The target was a bacterial protein of the DUF892 family. Its site spanned helices and adjoining loops, with hydrophobic side chains beside a charged, mostly basic stretch.

Target sequence: MELQDHLHATLKGMMEAINTGATESLVAQIKKIDEIGEALGTEAPPMLRHYLEKRSYAKALDFLEGRDETAAPNC

Starting antibody Fv: VH: QVELVQSGAEVKKPGESLKISCKGSGYTLTKNIVGWVRQAPGKGLEWMGEILLKTSFTEYSPSFQGQVTISADKSISTAYLQWSSLKASDTAMYYCARIDDDELTYEYWGQGTLVTVSS VL: DIALTQPASVSGSPGQSITISCTGTSSGVGDWALLSWYQQHPGKAPKLMIYELSKRPSGVSNRFSGSKSGNTASLTISGLQAEDEADYYCSSLDLRKDLTVFGGGTKLTVL

The two are predicted to dock like this:
Amino acid sequence: MELQDHLHATLKGMMEAINTGATESLVAQIKKIDEIGEALGTEAPPMLRHYLEKRSYAKALDFLEGRDETAAPNC
Amino acid sequence: QVELVQSGAEVKKPGESLKISCKGSGYTLTKNIVGWVRQAPGKGLEWMGEILLKTSFTEYSPSFQGQVTISADKSISTAYLQWSSLKASDTAMYYCARIDDDELTYEYWGQGTLVTVSS
Amino acid sequence: DIALTQPASVSGSPGQSITISCTGTSSGVGDWALLSWYQQHPGKAPKLMIYELSKRPSGVSNRFSGSKSGNTASLTISGLQAEDEADYYCSSLDLRKDLTVFGGGTKLTVL
Repeated sequence: MELQDHLHATLKGMMEAINTGATESLVAQIKKIDEIGEALGTEAPPMLRHYLEKRSYAKALDFLEGRDETAAPNC
Repeated sequence: QVELVQSGAEVKKPGESLKISCKGSGYTLTKNIVGWVRQAPGKGLEWMGEILLKTSFTEYSPSFQGQVTISADKSISTAYLQWSSLKASDTAMYYCARIDDDELTYEYWGQGTLVTVSS
Repeated sequence: DIALTQPASVSGSPGQSITISCTGTSSGVGDWALLSWYQQHPGKAPKLMIYELSKRPSGVSNRFSGSKSGNTASLTISGLQAEDEADYYCSSLDLRKDLTVFGGGTKLTVL
């Protein structure tokens, strides 16, 4: 699984856990997200990196879900 | 030792501009997040927003979006809170606070800056 | 929208245990795992007493403990002392909106 796809799945799982109140592992999920973000480093799109570094996880998820993957050339 | 030192108290008139500062010192940190918190006289704490010093990426509370500007100068480890036109209702104590790397919570707080806006 | 509701005041006598509650909305927030408590004495900056629901920073007395039950977090202060008289705020991250939220504050009076 590509790191960005793993990040997306982990973020989505965390938001679902928040919605259901199943938050016993929330801190661990955040640490995993941050670890994946560090592993991506400069390979991540700049705005995604900013969101993760700022702990703006909802915006990070919106970025990953609102992006047109077929039309997104990398800079 | 980590310290946050804020600029001194201000007495201003309505309509004047103001920029107050929060300077960090101590250890070198890579992912400094600095938040601003307002406390009106006799009232509770209100989160205004925060900034990642490394990139100047900023998040505002909806209540304060468009009312203030949060900015930073990472070269001197300083965050700023700025009004273009003060109102009497801006009279409050303003705290800065910092979240260190790998943390999620404001652990370090500045001493506060009292802003008084009166005719 | 996330709101954290605290009682306006609580009181206790020296040596007693007291509990300050912080009740959130039931929807859409992982705030309990990331809930913190701050103590503020008059004229001073807030001091972090509890983070991540129940953890204490270095230098904070073990008389202070945090917990939750259902949609209510609690700060418990055992062996109440005069110096504990202060305002207490709960706070959490609203991870759905990427915002920090403070409760309204509770004034603790030691009788």

Binder residues are marked HC (heavy chain) or LC (light chain) and numbered sequentially along each chain; unmarked residues belong to the target. All structures and outcomes were computed predictions, not laboratory measurements.

When HC Ile99Thr + LC Ala33Tyr was modeled, the complex was destabilized relative to the starting design, the initial parent. LC Ala33 had rested against Leu26, whereas the larger tyrosine lay against Thr23 and Glu24. HC Thr99 lost a marginal contact with Arg55.

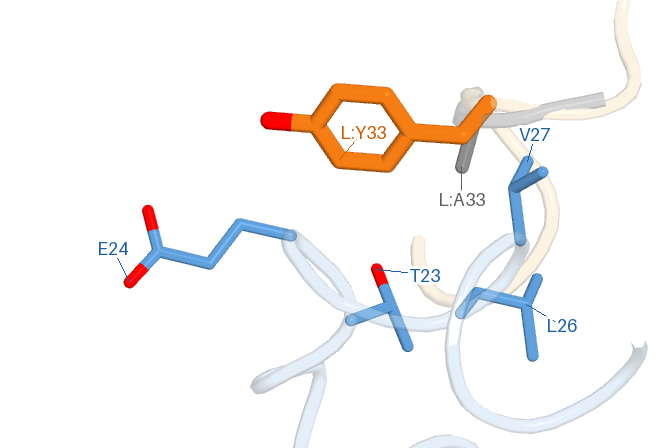
LC Ala33Tyr, with the old side chain gray, the new one orange, and target Thr23, Glu24, Leu26 and Val27 blue. In every panel, a dashed line is a polar contact in that particular model; only those that persist from model to model count as bonds in the text.

LC Gly30Asn + LC Asp98Glu loosened the binder's predicted hold. The longer acid formed a salt bridge with Lys59 and a hydrogen bond to Ser56, but gave up one to the Tyr57 backbone. LC Asn30 lost the glycine's glancing contacts with Ile18, Thr23 and Leu26.

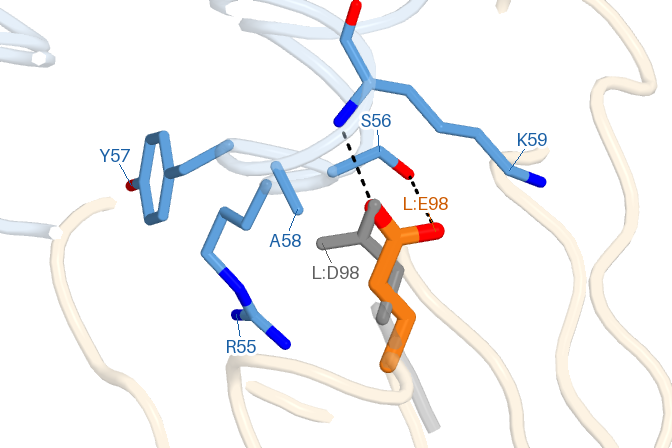
LC Asp98Glu beside target Ser56, Tyr57 and Lys59.

HC Leu29Ile + HC Ile33Tyr seemed to hurt predicted binding. The tyrosine hydrogen-bonded to the backbone of Glu53 and Lys54 but lost the isoleucine's packing against Arg55, and the salt bridge from HC Glu50 to Lys54 disappeared. HC position 29 had no consistent contact before or after.

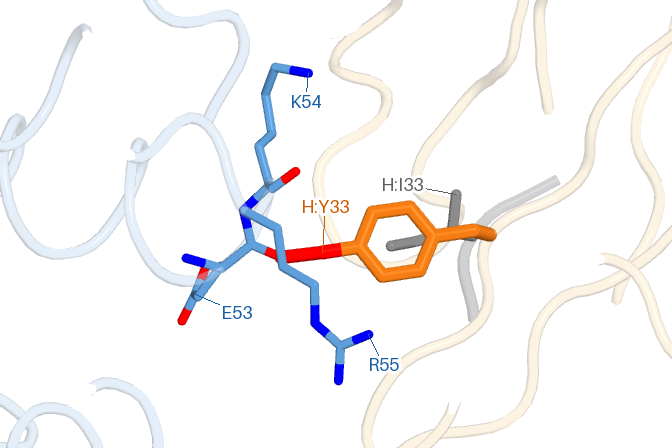
HC Ile33Tyr with target Glu53, Lys54 and Arg55.

Predicted affinity after HC Thr55Ser + LC Asp31Gln stood above the parent's, and this variant became the parent. LC Gln31 reached Ile18, where the aspartate had made no lasting contact, while the smaller HC Ser55 only grazed His50. A longer, neutral side chain may suit that hydrophobic neighbor, although neither change was tested alone.

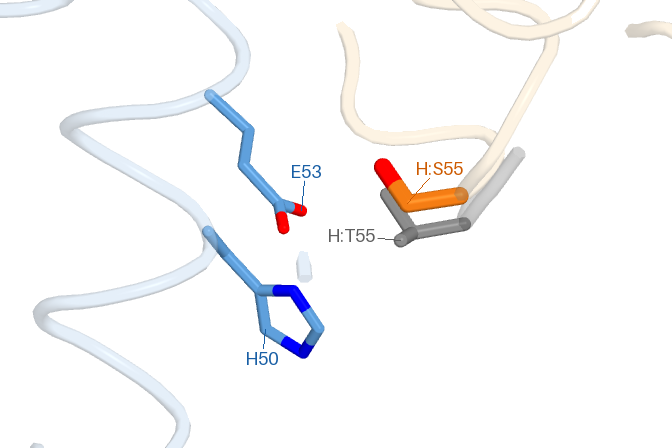
HC Thr55Ser near target His50 and Glu53.

LC Gly30Val was favorable for predicted binding and was carried forward. The glycine's backbone hydrogen bond to Thr23 was lost, and the valine found no steady partner. HC Ile33 regained packing against Arg55 that the preceding variant had lost, but the local contacts did not explain the gain.

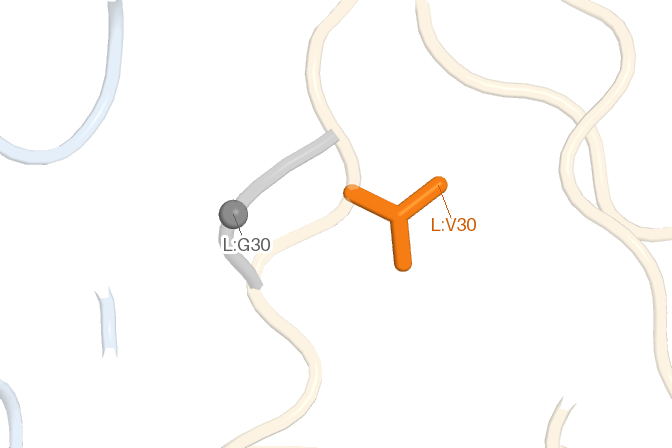
LC Gly30Val, with the old binder laid onto the new pose and no target residue close enough to draw.

When HC Leu52Phe + HC Ile99Glu was modeled, the complex was strongly destabilized. HC Glu99 gained a salt bridge with Arg55, but HC Phe52 kept the leucine's contact with Lys54 without that with Glu53. HC Ile33 also came away from Lys54 and Arg55.

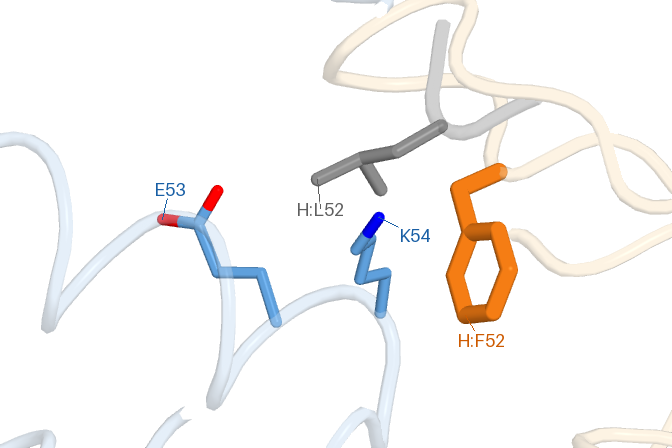
HC Leu52Phe with target Glu53 and Lys54.

HC Leu52Phe alone loosened the predicted hold. The ring again missed Glu53, and Lys54 lost its contacts with HC Ile33 and HC Glu50, including the salt bridge. The smaller penalty suggested that HC Ile99Glu had added harm despite its charge pairing.

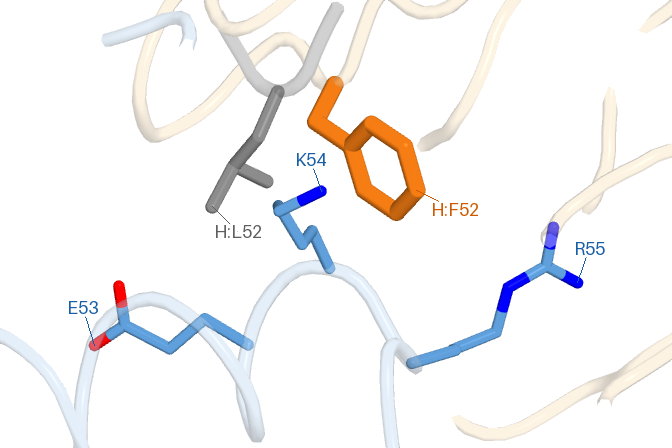
HC Leu52Phe with target Glu53, Lys54 and Arg55.

HC Phe57Asp + HC Asp101Leu appeared to weaken modeled binding. HC Asp57 traded aromatic packing against Tyr51 for a hydrogen bond to His50 and a salt bridge with Lys54, which also switched from HC Glu50 to HC Glu59. HC Asp101Leu removed an acid that had brushed Arg55.

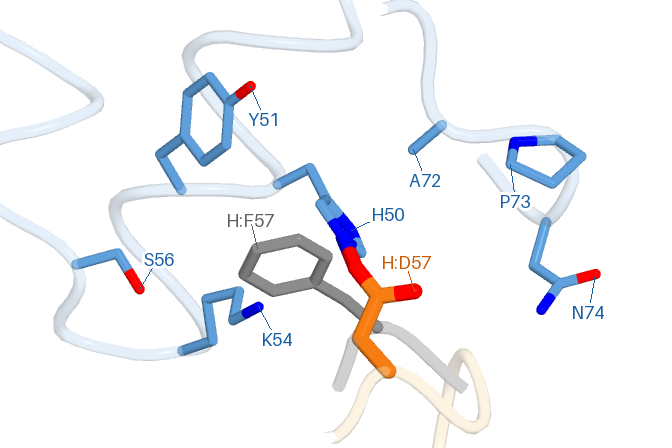
HC Phe57Asp among target His50, Tyr51 and Lys54.

Predicted affinity after HC Leu52Phe + HC Phe57Asp exceeded the parent's, and both changes were kept. HC Asp57 again engaged His50 and Lys54, while HC Phe52 now lay against Glu53, Lys54 and Cys75. HC Lys31 gained a salt bridge with Glu53 and a backbone hydrogen bond to Arg55. The aspartate thus turned an unfavorable single change into a favorable pair, perhaps because it and HC Glu59 gave Lys54 acidic partners in place of HC Glu50.

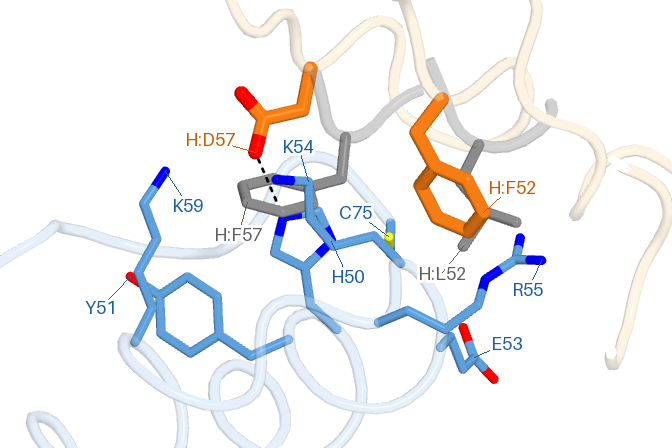
HC Leu52Phe + HC Phe57Asp with target His50, Glu53, Lys54 and Cys75.

HC Asp102Glu + HC Leu104Val was unfavorable for predicted binding. HC Leu104 had spanned Ile30 and Arg55, whereas the shorter valine only skimmed Arg55. HC Glu102 lost a faint contact with that arginine, and the new polar contacts of HC Lys31 disappeared.

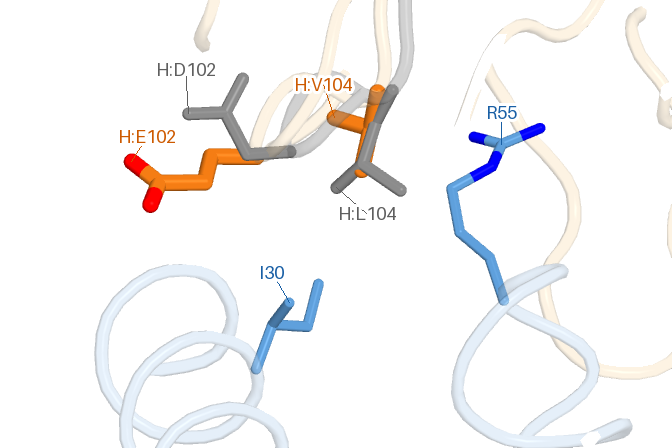
HC Asp102Glu + HC Leu104Val near target Ile30 and Arg55.

Modeling HC Asp57Gln + LC Ala33Asp gave a much less stable complex. The glutamine still touched His50 and Lys54, but without the hydrogen bond or salt bridge. LC Asp33 bonded to the Leu26 backbone while placing a charge beside a hydrophobic side chain, and LC Leu95 lost contact with Leu26. Either change could have been responsible.

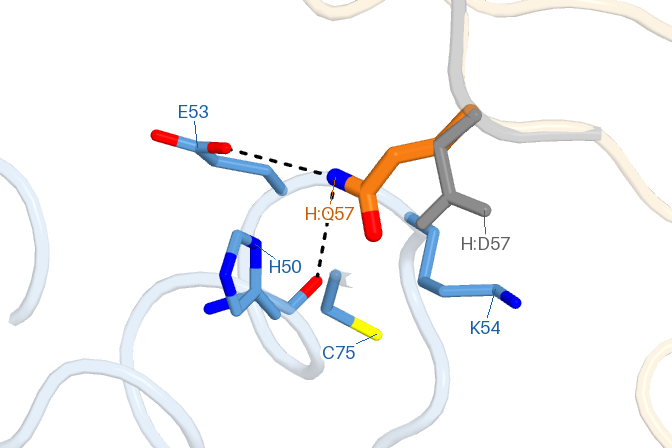
HC Asp57Gln with target His50, Glu53, Lys54 and Cys75, the old binder laid onto the new pose.

HC Ser55Arg left the predicted hold about the same, and the parent was retained. The serine had touched Asn74 and Cys75; the arginine kept Cys75, hydrogen-bonded to His50 and paired with Glu53. Its proximity to the like-charged Arg49 may have offset those gains.

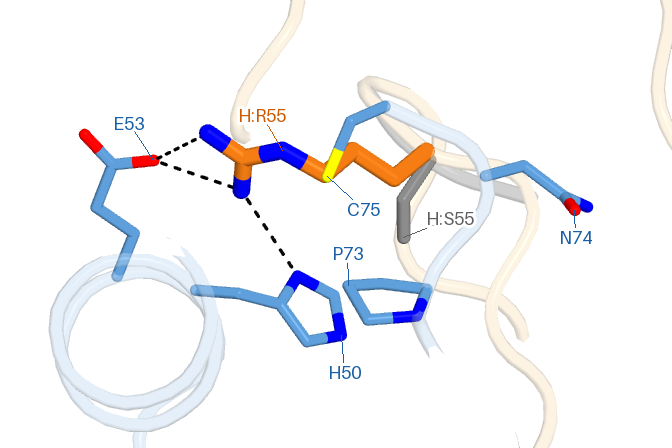
HC Ser55Arg with target His50, Glu53, Asn74 and Cys75.

HC Asp100Asn + LC Leu95Phe seemed to hurt predicted binding severely. LC Leu95 had nestled among Ile18, Leu26, Ile30 and Tyr57, but the phenylalanine met only Ile30 and Tyr57. HC Asn100 lost a backbone hydrogen bond to Arg55, and HC Lys31 disengaged from Glu53 and Arg55.

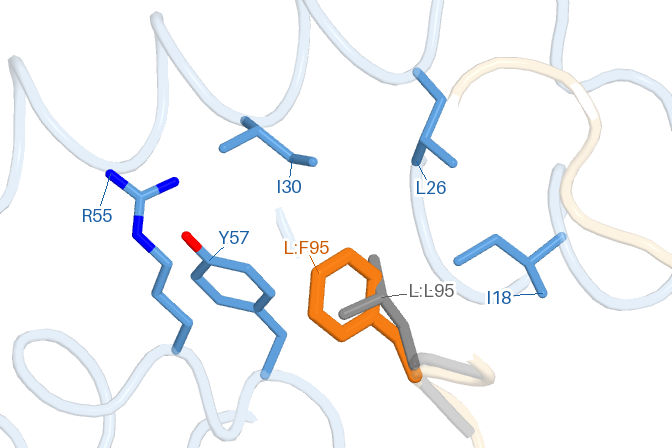
LC Leu95Phe among target Ile18, Leu26, Ile30 and Tyr57.

Computed affinity after LC Leu53Val + LC Leu95Phe stood far below the parent's. The phenylalanine again lost Ile18 and Leu26, while LC position 53 made no steady contact in either form. The recurrence suggested that the flat ring fitted this patch poorly, though it was never tested alone.

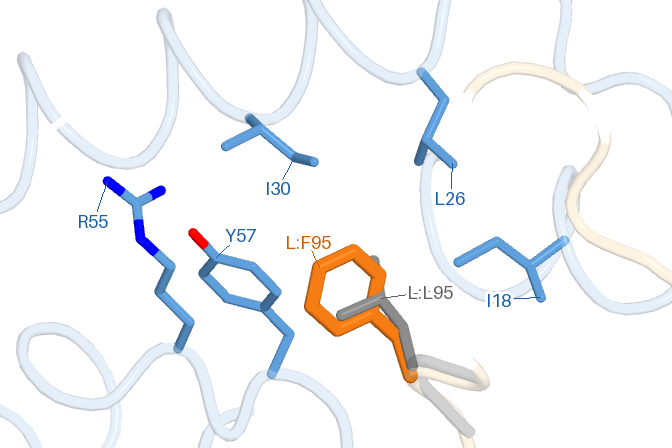
LC Leu95Phe with target Ile18, Leu26, Ile30, Arg55 and Tyr57.

LC Val29Pro + LC Leu95Arg was highly unfavorable for predicted binding. The arginine kept Tyr57 and bonded to the Arg55 backbone, but left Ile18, Leu26 and Ile30, and the binder shifted on the target. LC Pro29 preserved the valine's slight contacts, making the charged replacement of leucine the likelier cause.

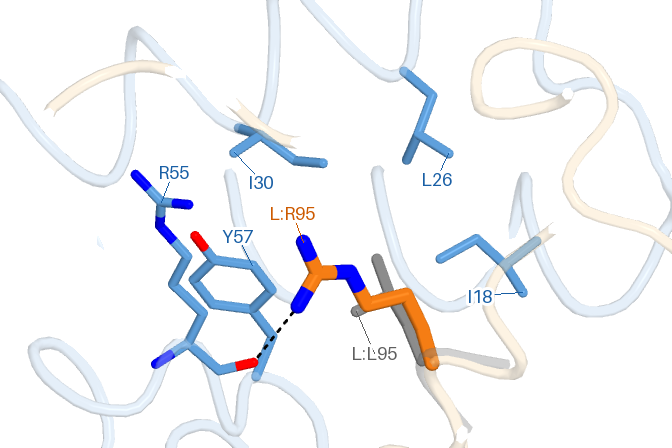
LC Leu95Arg with target Ile18, Leu26, Ile30, Arg55 and Tyr57.

When LC Arg96Tyr was modeled, the complex was destabilized. The arginine had lain against Ile18, whereas the tyrosine contacted Met15 and Asn19. Covering Ile18 was apparently worth more than reaching its neighbors.

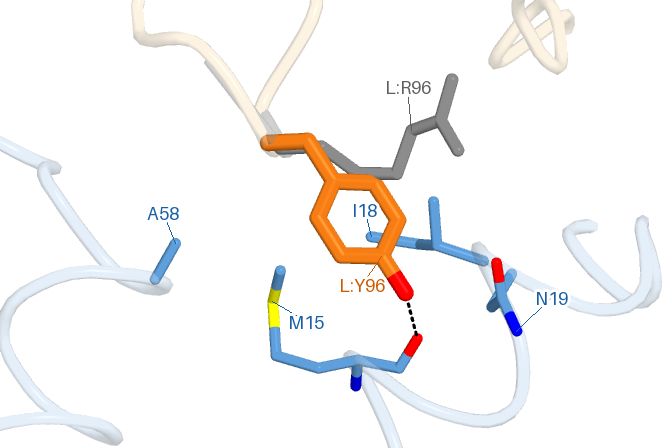
LC Arg96Tyr near target Met15, Ile18 and Asn19.

LC Leu95Gln greatly loosened the predicted hold. The glutamine hydrogen-bonded to the backbone of Arg55, Tyr57 and Ala58, but abandoned Ile18, Leu26 and Ile30, and the pose moved. This single change indicated that added polar bonds did not make up for the leucine's hydrophobic fit.

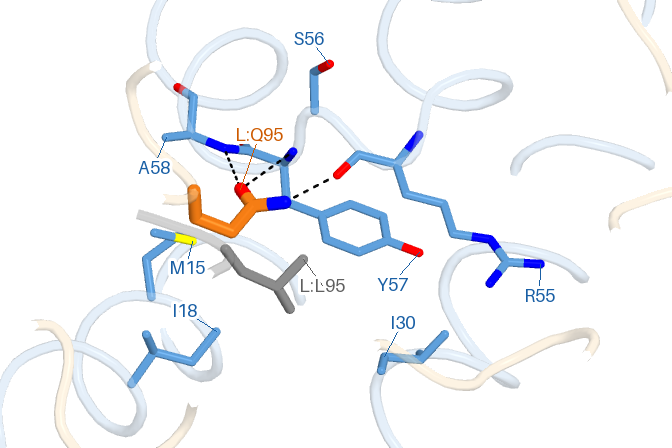
LC Leu95Gln with target Ile18, Ile30, Arg55, Tyr57 and Ala58.

HC Lys31Tyr + LC Glu52Thr appeared to damage predicted binding badly. In the parent, HC Lys31 had engaged Glu53 and Arg55, and LC Glu52 had rested on Val27. Tyrosine cannot form the lysine's salt bridge, but the variant could not be placed reliably on the target, so its contacts remained unknown.

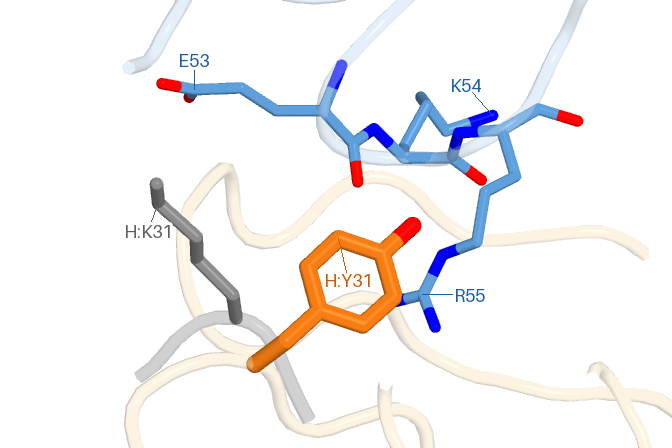
HC Lys31Tyr with target Glu53, Lys54 and Arg55, the variant laid onto the earlier design's pose.

The best design carried HC Leu52Phe + HC Thr55Ser + HC Phe57Asp + LC Gly30Val + LC Asp31Gln. Its interface was modeled with confidence, and its predicted binding was far better than that of the starting design.

Final sequence: VH: QVELVQSGAEVKKPGESLKISCKGSGYTLTKNIVGWVRQAPGKGLEWMGEIFLKSSDTEYSPSFQGQVTISADKSISTAYLQWSSLKASDTAMYYCARIDDDELTYEYWGQGTLVTVSS VL: DIALTQPASVSGSPGQSITISCTGTSSGVVQWALLSWYQQHPGKAPKLMIYELSKRPSGVSNRFSGSKSGNTASLTISGLQAEDEADYYCSSLDLRKDLTVFGGGTKLTVL

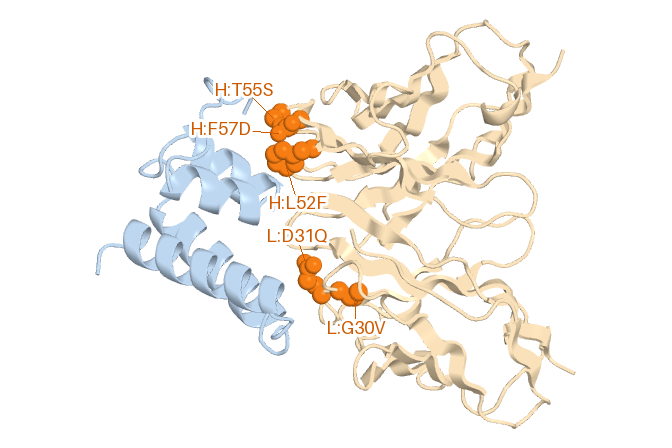
The final complex, with the target pale blue, the binder pale orange and side chains differing from the start as orange spheres.

Overall, the predictions favored a binder that covered the target's hydrophobic patch and complemented the charged stretch beside it. The clearest preference was for leucine at LC 95, against Ile18, Leu26, Ile30 and Tyr57; every variant with an aromatic, charged or polar replacement fared far worse. Arginine was preferred to tyrosine at LC 96, and valine to glycine at LC 30. Paired changes gave weaker support for glutamine at LC 31, a small alanine at LC 33 and the reach of leucine at HC 104.

On the charged side, the predictions favored aspartate at HC 57, facing His50 and Lys54, together with phenylalanine at HC 52. The best model also placed an acid at HC 59 between Lys54 and Lys59, a lysine at HC 31 against Glu53, and backbone hydrogen bonds from HC Asp100 and HC Glu103 to Arg55. The predictions argued against HC Phe52 without HC Asp57, against an acid at HC 99, and against giving up packing on the hydrophobic patch for extra hydrogen bonds.